Biochemist: The target is a DNA-binding transcriptional regulator of the MarR family, from Alphaproteobacteria, and the chain shown may be only one domain of it. The binder is a nanobody, and both chains are numbered sequentially from their first residue.
Target sequence: MSADDSDKVKEAMHRLFWVVEEVRRQYPRMELGQLAILLSVLAEPGMWARDLTGKVKLKKSALSRNVKALSNLSYLMDEEGNRREGLDLITQIPDALDQRAYLLTPTEKGRDLAERLAALMR
Starting nanobody: EVQLVESGGGQVETGGSLRLSCQASGSVSSIRLIAWFRQRPGKEREFVATIEWKSGSATYGSSVKGRFTISRDNAKSTVYLQMNSLKPEDTAVYYCMALRGLQGSWGQGTQVTVSS
Where does the nanobody sit?

Structural biologist: It covers a mixed surface. One side is helical, with the target's Glu108, Arg111, Asp112 and Glu115, so it is rich in charge. The other is strand and loop, with Pro45, Gly46, Trp48, Thr91, Ile93 and Pro94, so it is flatter and greasier. In the starting model, the nanobody's framework residues Phe37 and Phe47 lie on the greasy side, framework Glu44 forms a salt bridge with target Arg50, and the second CDR loop faces the helix. All of this is computed: the structures are models, the verdicts are predictions, and no binding measurement supports either.

Biochemist: Then each mutant is compared with the parent, the best design so far. The first combines leucine 33 to aspartate in CDR1 with glutamate 52 to serine and threonine 59 to alanine in CDR2. In the parent, Leu33 only grazes target Thr91. Glu52 hydrogen-bonds to the backbone of target Glu108 despite the like charge nearby, and Thr59 rests on target Pro45 and Pro106.

Structural biologist: This mutant is predicted to be strongly harmful, and the model finds no placement it can trust. One possible reason is that the smaller side chains at 52 and 59 give up contact, but the three replacements can't be separated.

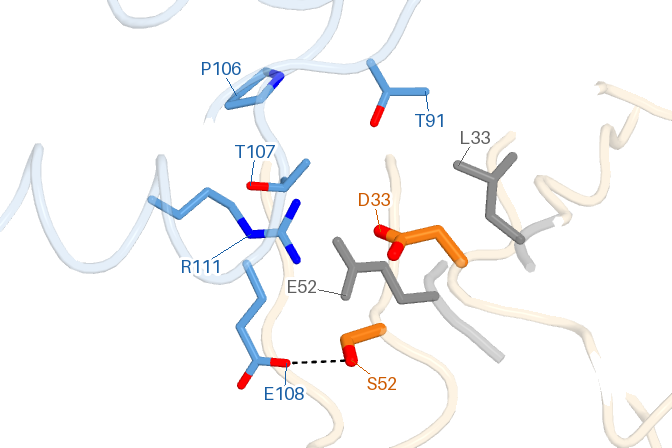
Close-up of leucine 33 to aspartate and glutamate 52 to serine, old side chains gray and new ones orange, with target residues Thr91, Pro106, Thr107, Glu108 and Arg111 in blue. Dashes in these pictures mark polar contacts in a single prediction; the text counts only contacts that most of the models share.

Biochemist: Next come glutamate 52 to tyrosine and, in CDR3, methionine 97 to tyrosine. Met97 lies against target Ile93 and Pro94.

Structural biologist: The modelled interface improves, so both replacements are carried forward. Tyr52 now hydrogen-bonds to the backbone of target Pro106 and spreads over Thr107, Glu108 and Arg111. Tyr97 keeps Ile93 but loses Pro94. Elsewhere, the nanobody's Arg32 gains a salt bridge with target Asp88, while its Arg45 loses the one with Asp95. A likely reason is that tyrosine 52 offers a broad ring and a polar group without glutamate's negative charge beside Glu108.

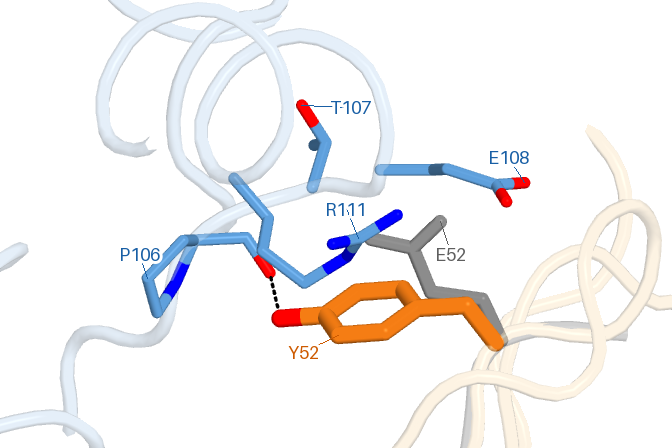
Close-up of glutamate 52 to tyrosine, with target residues Pro106, Thr107, Glu108 and Arg111.

Biochemist: On this new parent, tyrosine 52 goes to arginine and tyrosine 97 to phenylalanine. Those are the two tyrosines just described, on the helix side and on Ile93.

Structural biologist: The predicted effect is strongly negative, with no reliable placement. Arginine 52 would bring a positive charge close to target Arg111, which may contribute. What the loss of the hydroxyl at 97 costs can't be read from this pair.

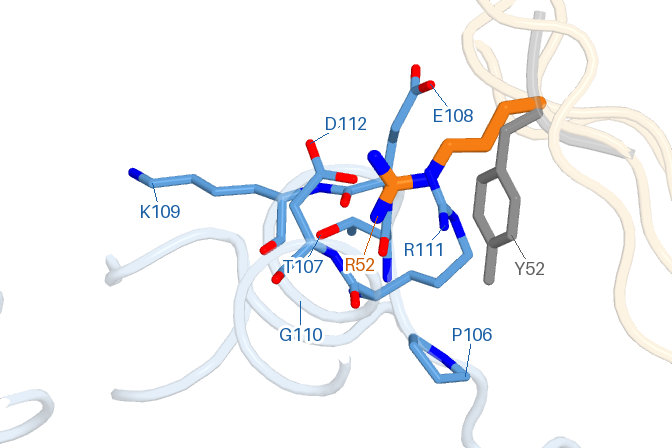
Close-up of tyrosine 52 to arginine, with target residues Pro106, Thr107, Glu108, Lys109, Gly110, Arg111 and Asp112.

Biochemist: Now three replacements in CDR3: tyrosine 97 to valine, glycine 101 to leucine and leucine 102 to tyrosine. Tyr97 rests on target Ile93, Gly101 has no steady contact, and Leu102 lies on target Asn72.

Structural biologist: It is predicted to be severely harmful, and again the model can't settle the pose. Valine is smaller than tyrosine and has no ring to lay on Ile93, while leucine adds bulk where glycine had none. Either could matter.

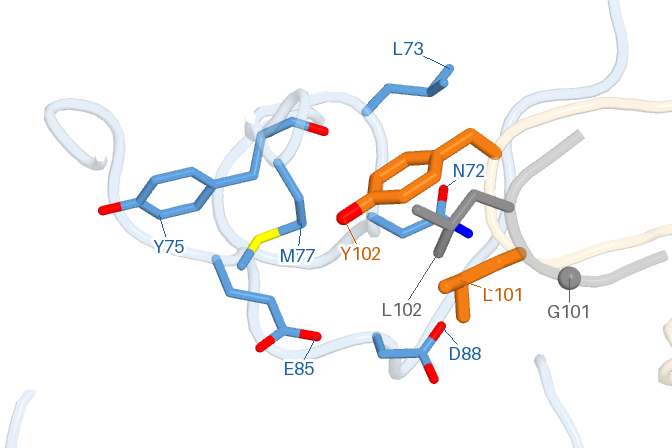
Close-up of leucine 102 to tyrosine and glycine 101 to leucine, with target residues Asn72, Leu73, Tyr75, Met77, Glu85 and Asp88.

Biochemist: Back in CDR2, tyrosine 52 goes to phenylalanine and threonine 59 to isoleucine. Tyr52 has its hydrogen bond to the Pro106 backbone and its broad contact, and Thr59 lies on target Arg111.

Structural biologist: The modelled interface deteriorates, plainly but not drastically. Phe52 still covers Pro106, Thr107, Glu108 and Arg111, and Ile59 even reaches Pro45 and Pro106. What disappears is the hydrogen bond from residue 52, along with one from the backbone of the nanobody's Ser55 to target Glu108. Phenylalanine has no hydroxyl, so the lost polar contact probably outweighs the added grease.

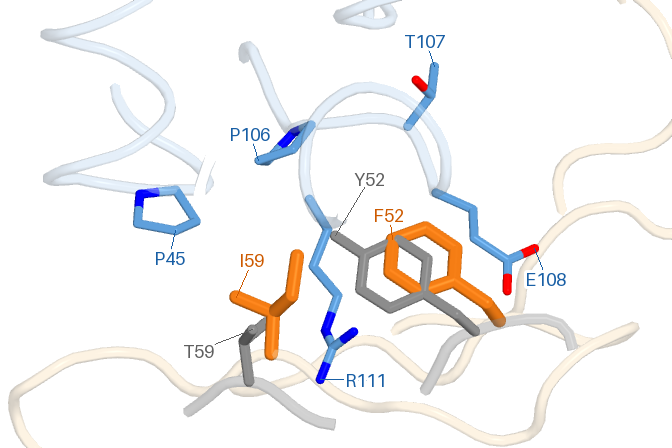
Close-up of tyrosine 52 to phenylalanine and threonine 59 to isoleucine, with target residues Pro45, Pro106, Thr107, Glu108 and Arg111.

Biochemist: What about tyrosine 52 to leucine with leucine 99 to tyrosine? Leu99, in CDR3, rests on target Thr91.

Structural biologist: Strongly harmful, by prediction, and without a dependable pose. Leucine has neither ring nor hydroxyl, so it can't replace what tyrosine 52 does. The part played by residue 99 stays open.

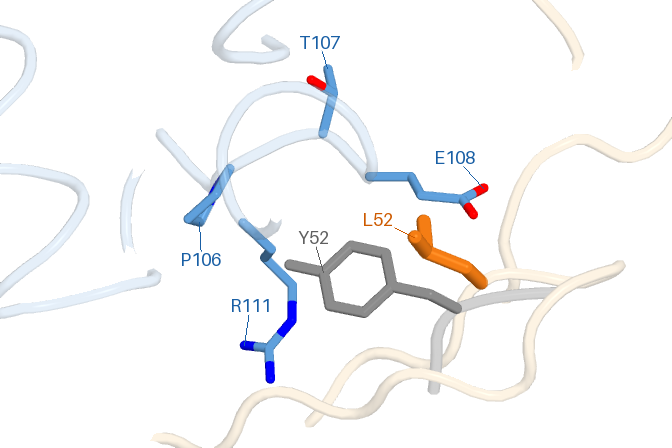
Close-up of tyrosine 52 to leucine, with target residues Pro106, Thr107, Glu108 and Arg111.

Biochemist: The next mutant leaves CDR2 alone: arginine 32 to asparagine in CDR1, leucine 99 to phenylalanine and leucine 102 to phenylalanine. Arg32 holds target Asp88, Leu99 touches Thr91, and Leu102 touches Asn72.

Structural biologist: The predicted effect is negative, and large. Here the model does give contacts: Phe99 stays on Thr91, but Asn32 and Phe102 touch nothing steadily. Asparagine carries no charge, so the salt bridge with Asp88 is gone, which probably accounts for part of the loss.

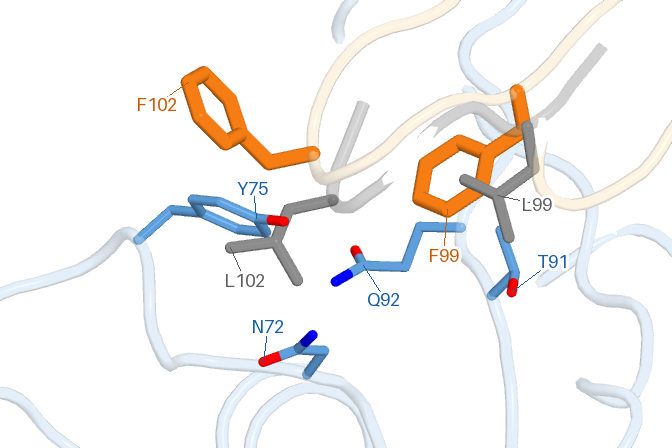
Close-up of leucine 102 to phenylalanine and leucine 99 to phenylalanine, with target residues Asn72, Tyr75, Thr91 and Gln92.

Biochemist: Arginine 32 changes again, now to glycine, with leucine 33 to asparagine and tyrosine 52 to glutamate. Leu33 just grazes target Pro106.

Structural biologist: This one is predicted to be very harmful, with no trustworthy pose. Glycine can't make the salt bridge to Asp88, and glutamate returns a negative charge beside Glu108. The starting design tolerates that glutamate, though, so it need not be the whole story.

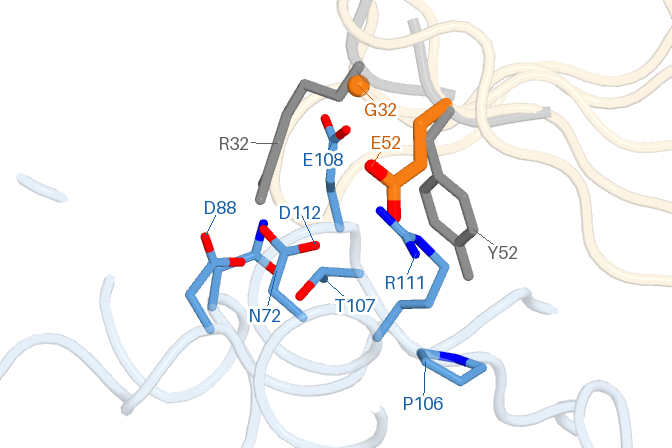
Close-up of tyrosine 52 to glutamate and arginine 32 to glycine, with target residues Asn72, Asp88, Pro106, Thr107, Glu108, Arg111 and Asp112.

Biochemist: Then isoleucine 34 to methionine, tyrosine 52 to aspartate and serine 55 to glycine. Ile34 has no steady target contact. Ser55 hydrogen-bonds to target Glu108 and Arg111, and also to Glu108 through its backbone.

Structural biologist: The modelled interface deteriorates badly, and its placement can't be trusted. Aspartate is short and negative next to Glu108, and glycine has no side chain to hydrogen-bond, so the helix side probably loses on two counts.

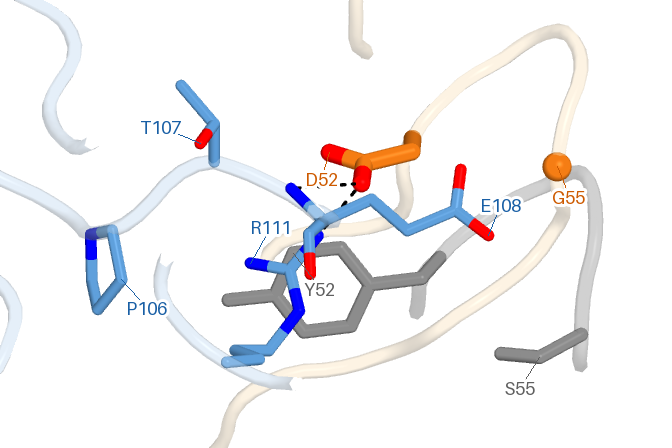
Close-up of tyrosine 52 to aspartate and serine 55 to glycine, with target residues Pro106, Thr107, Glu108 and Arg111.

Biochemist: Three further CDR2 replacements: lysine 54 to asparagine, serine 57 to lysine and alanine 58 to glutamate. Lys54 skims target Glu108, Ser57 hydrogen-bonds to Arg111, and Ala58 has no steady contact.

Structural biologist: This mutant is predicted to be helpful, and all three replacements join the parent. Lys57 forms salt bridges with target Asp112 and Glu115, although it also lies against the like-charged Arg111. Glu58 hydrogen-bonds to Arg111 through its backbone, and Asn54 still only skims Glu108. The likeliest gain is the positive lysine meeting two acids, but the trio is never split.

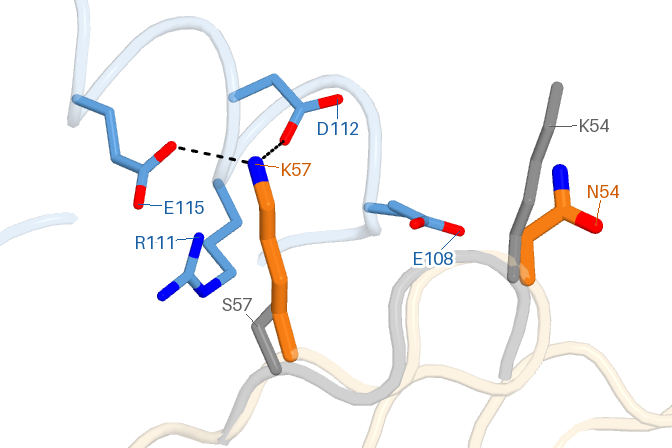
Close-up of serine 57 to lysine and lysine 54 to asparagine, with target residues Glu108, Arg111, Asp112 and Glu115.

Biochemist: On this parent, tyrosine 52 goes to arginine once more, now with threonine 59 to asparagine. Thr59 currently lies on target Pro45 and hydrogen-bonds to Arg111.

Structural biologist: The predicted effect is strongly negative, and the nanobody docks differently. Arg52 leaves the helix and pairs with the target's own Glu44, also hydrogen-bonding to the backbone of Pro45 and Gly46, while Asn59 lies on Trp48. The arginine's charge seems to find an acid elsewhere, at the expense of the parent's arrangement.

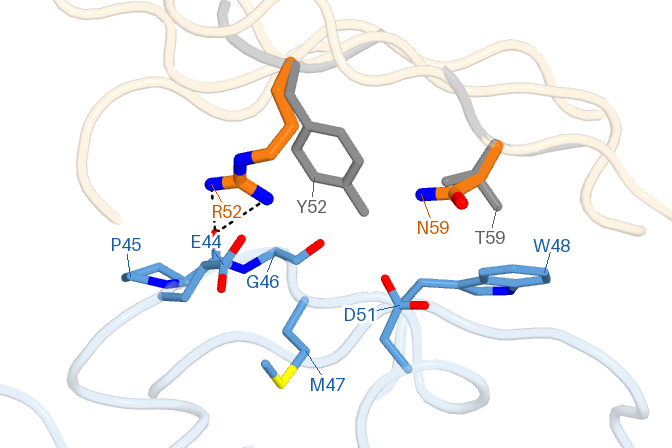
Close-up of tyrosine 52 to arginine and threonine 59 to asparagine, with target residues Glu44, Pro45, Gly46, Met47, Trp48 and Asp51.

Biochemist: In CDR3, glycine 101 goes to lysine and leucine 102 to phenylalanine. Gly101 still touches nothing steadily, and Leu102 rests on Asn72.

Structural biologist: Predicted to be strongly harmful. The pose shifts, and both new side chains merely brush target Pro45, so the contact with Asn72 is lost. Bulk and charge at 101 may disturb the loop, but the contacts don't prove it.

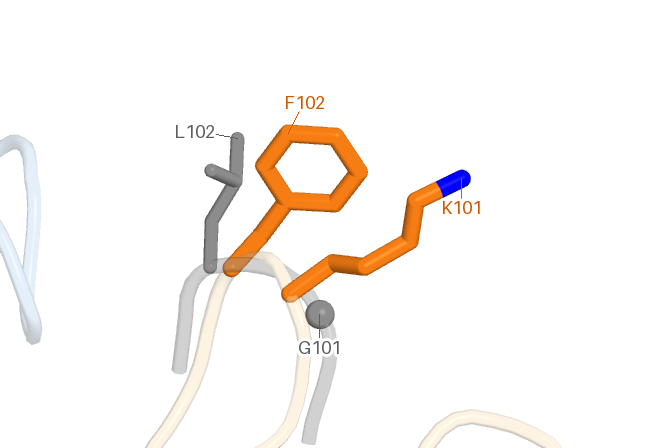
Close-up of leucine 102 to phenylalanine and glycine 101 to lysine, with no target residue close enough to be drawn.

Biochemist: Next, tyrosine 52 to aspartate, lysine 57 to serine and glutamate 58 to threonine. These remove the broad tyrosine, the lysine that pairs with Asp112 and Glu115, and the residue whose backbone bonds to Arg111.

Structural biologist: The modelled interface deteriorates sharply, and no pose is reliable. Serine is uncharged, so it can't pair with the two acids, and aspartate again adds a negative charge near Glu108.

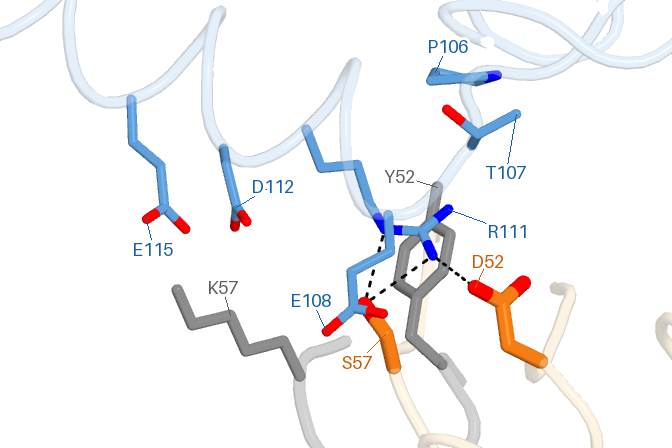
Close-up of tyrosine 52 to aspartate and lysine 57 to serine, with target residues Pro106, Thr107, Glu108, Arg111, Asp112 and Glu115.

Biochemist: Keeping Tyr52, the next mutant takes lysine 57 to glutamate, glutamate 58 to glutamine and threonine 59 to isoleucine.

Structural biologist: It is predicted to be highly harmful. The pose shifts, residues 57 and 58 lose steady contact, Ile59 moves onto target Trp48, and the nanobody's framework Trp106 comes off Leu103. A negative side chain at 57 would face Asp112 and Glu115, which probably repel it.

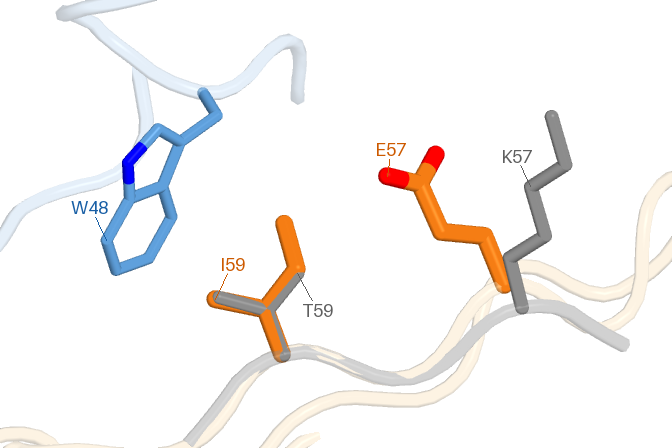
Close-up of lysine 57 to glutamate and threonine 59 to isoleucine, with target residue Trp48.

Biochemist: Tyrosine 52 to aspartate and lysine 57 to serine return, this time with asparagine 54 to glutamate. Asn54 only skims Glu108.

Structural biologist: The predicted effect is heavily negative, once more without a dependable pose. Two new acids close to Glu108, and no lysine for Asp112 and Glu115, make the charge pattern unfavorable.

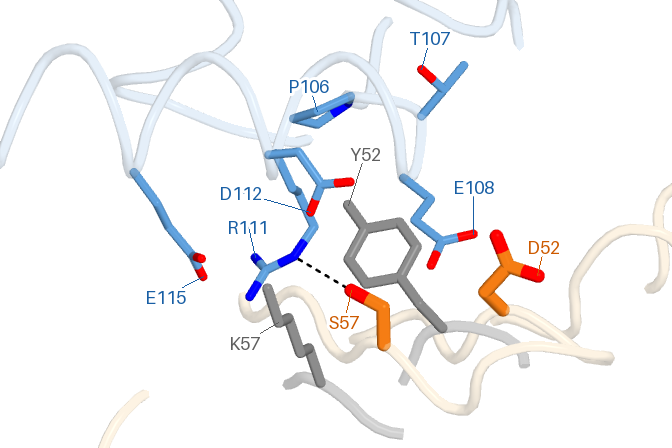
Close-up of tyrosine 52 to aspartate and lysine 57 to serine, with target residues Pro106, Thr107, Glu108, Arg111, Asp112 and Glu115.

Biochemist: A milder-looking pair follows: tyrosine 52 to phenylalanine and asparagine 54 to histidine.

Structural biologist: Still strongly harmful, according to the model, which can't place the mutant reliably. The missing hydroxyl at 52 fits a loss, but nothing in the contacts explains one this large.

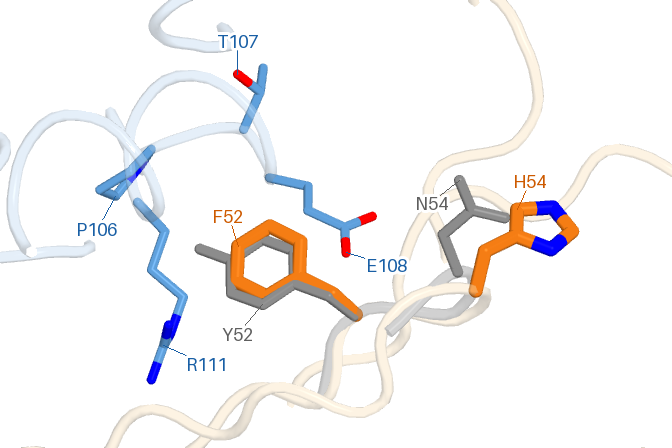
Close-up of tyrosine 52 to phenylalanine and asparagine 54 to histidine, with target residues Pro106, Thr107, Glu108 and Arg111.

Biochemist: And the same phenylalanine at 52 with leucine 33 to valine, where Leu33 just grazes Pro106?

Structural biologist: The modelled interface deteriorates greatly, and the pose is again uncertain. Losing the tyrosine's hydrogen bond may contribute. Valine for leucine is a small change at a marginal contact, so the size of the drop remains unexplained.

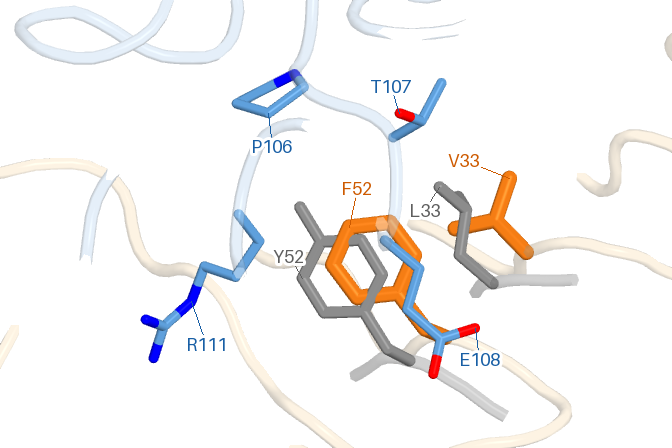
Close-up of tyrosine 52 to phenylalanine and leucine 33 to valine, with target residues Pro106, Thr107, Glu108 and Arg111.

Biochemist: Last, arginine 32 to lysine with lysine 57 to aspartate. Arg32 pairs with Asp88, and Lys57 with Asp112 and Glu115.

Structural biologist: This is predicted to be strongly harmful. Lys32 only skims target Asn72, so its positive charge doesn't preserve the bridge to Asp88. Asp57 sits near Asp112 with the same charge, a likely source of repulsion. Thr59 also slides from Pro45 to Arg111.

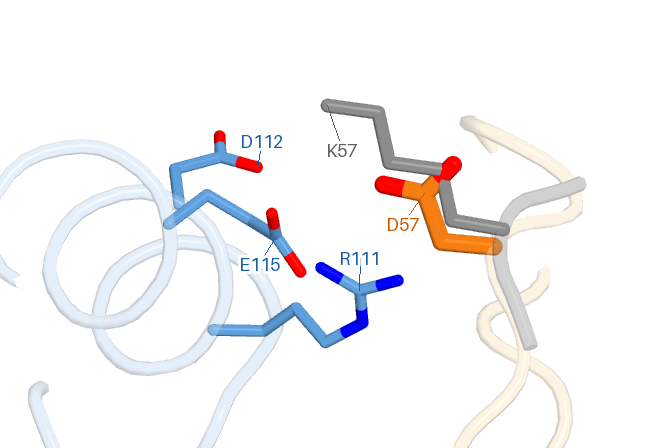
Close-up of lysine 57 to aspartate, with target residues Arg111, Asp112 and Glu115.

Biochemist: So which design stands at the end?

Structural biologist: The parent with tyrosines at 52 and 97, asparagine 54, lysine 57 and glutamate 58. It is predicted to be better than the start, and its modelled pose is confident.
Final nanobody: EVQLVESGGGQVETGGSLRLSCQASGSVSSIRLIAWFRQRPGKEREFVATIYWNSGKETYGSSVKGRFTISRDNAKSTVYLQMNSLKPEDTAVYYCYALRGLQGSWGQGTQVTVSS

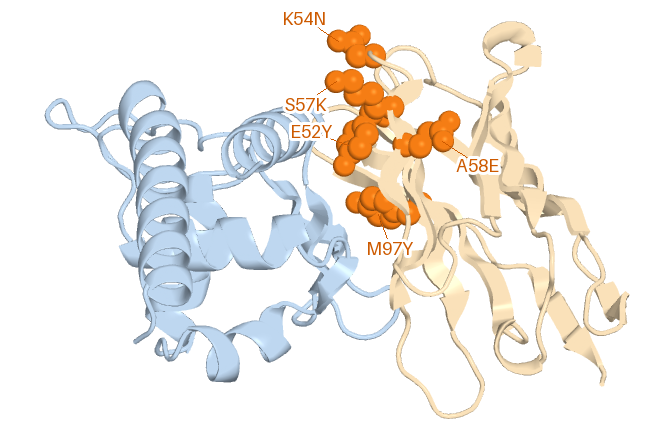
The whole final complex, target in pale blue and nanobody in pale orange, with the side chains that differ from the start shown as orange spheres.

Biochemist: What does this target want from a binder?

Structural biologist: The predictions favor tyrosine at 52, a ring with a polar group against Pro106, Thr107, Glu108 and Arg111. Every mutant that replaces it does worse, whether with phenylalanine, leucine, arginine or an acid, though always alongside another change. At 57 they favor a positive side chain for Asp112 and Glu115; serine works in an earlier parent, but acids there look like a poor choice. Arginine 32 appears worth keeping for Asp88, since asparagine, glycine and lysine all come with losses.

On the greasier side, tyrosine 97 suits Ile93, while leucines 99 and 102 and the small glycine 101 are best left alone on present evidence. The same goes for threonine 59 near Pro45 and Arg111. Framework Phe37, Glu44, Phe47 and Trp106 carry much of the modelled contact, but they are never varied, so their importance is assumed rather than tested. Because every mutant combines replacements, these are leanings for single positions, not proofs.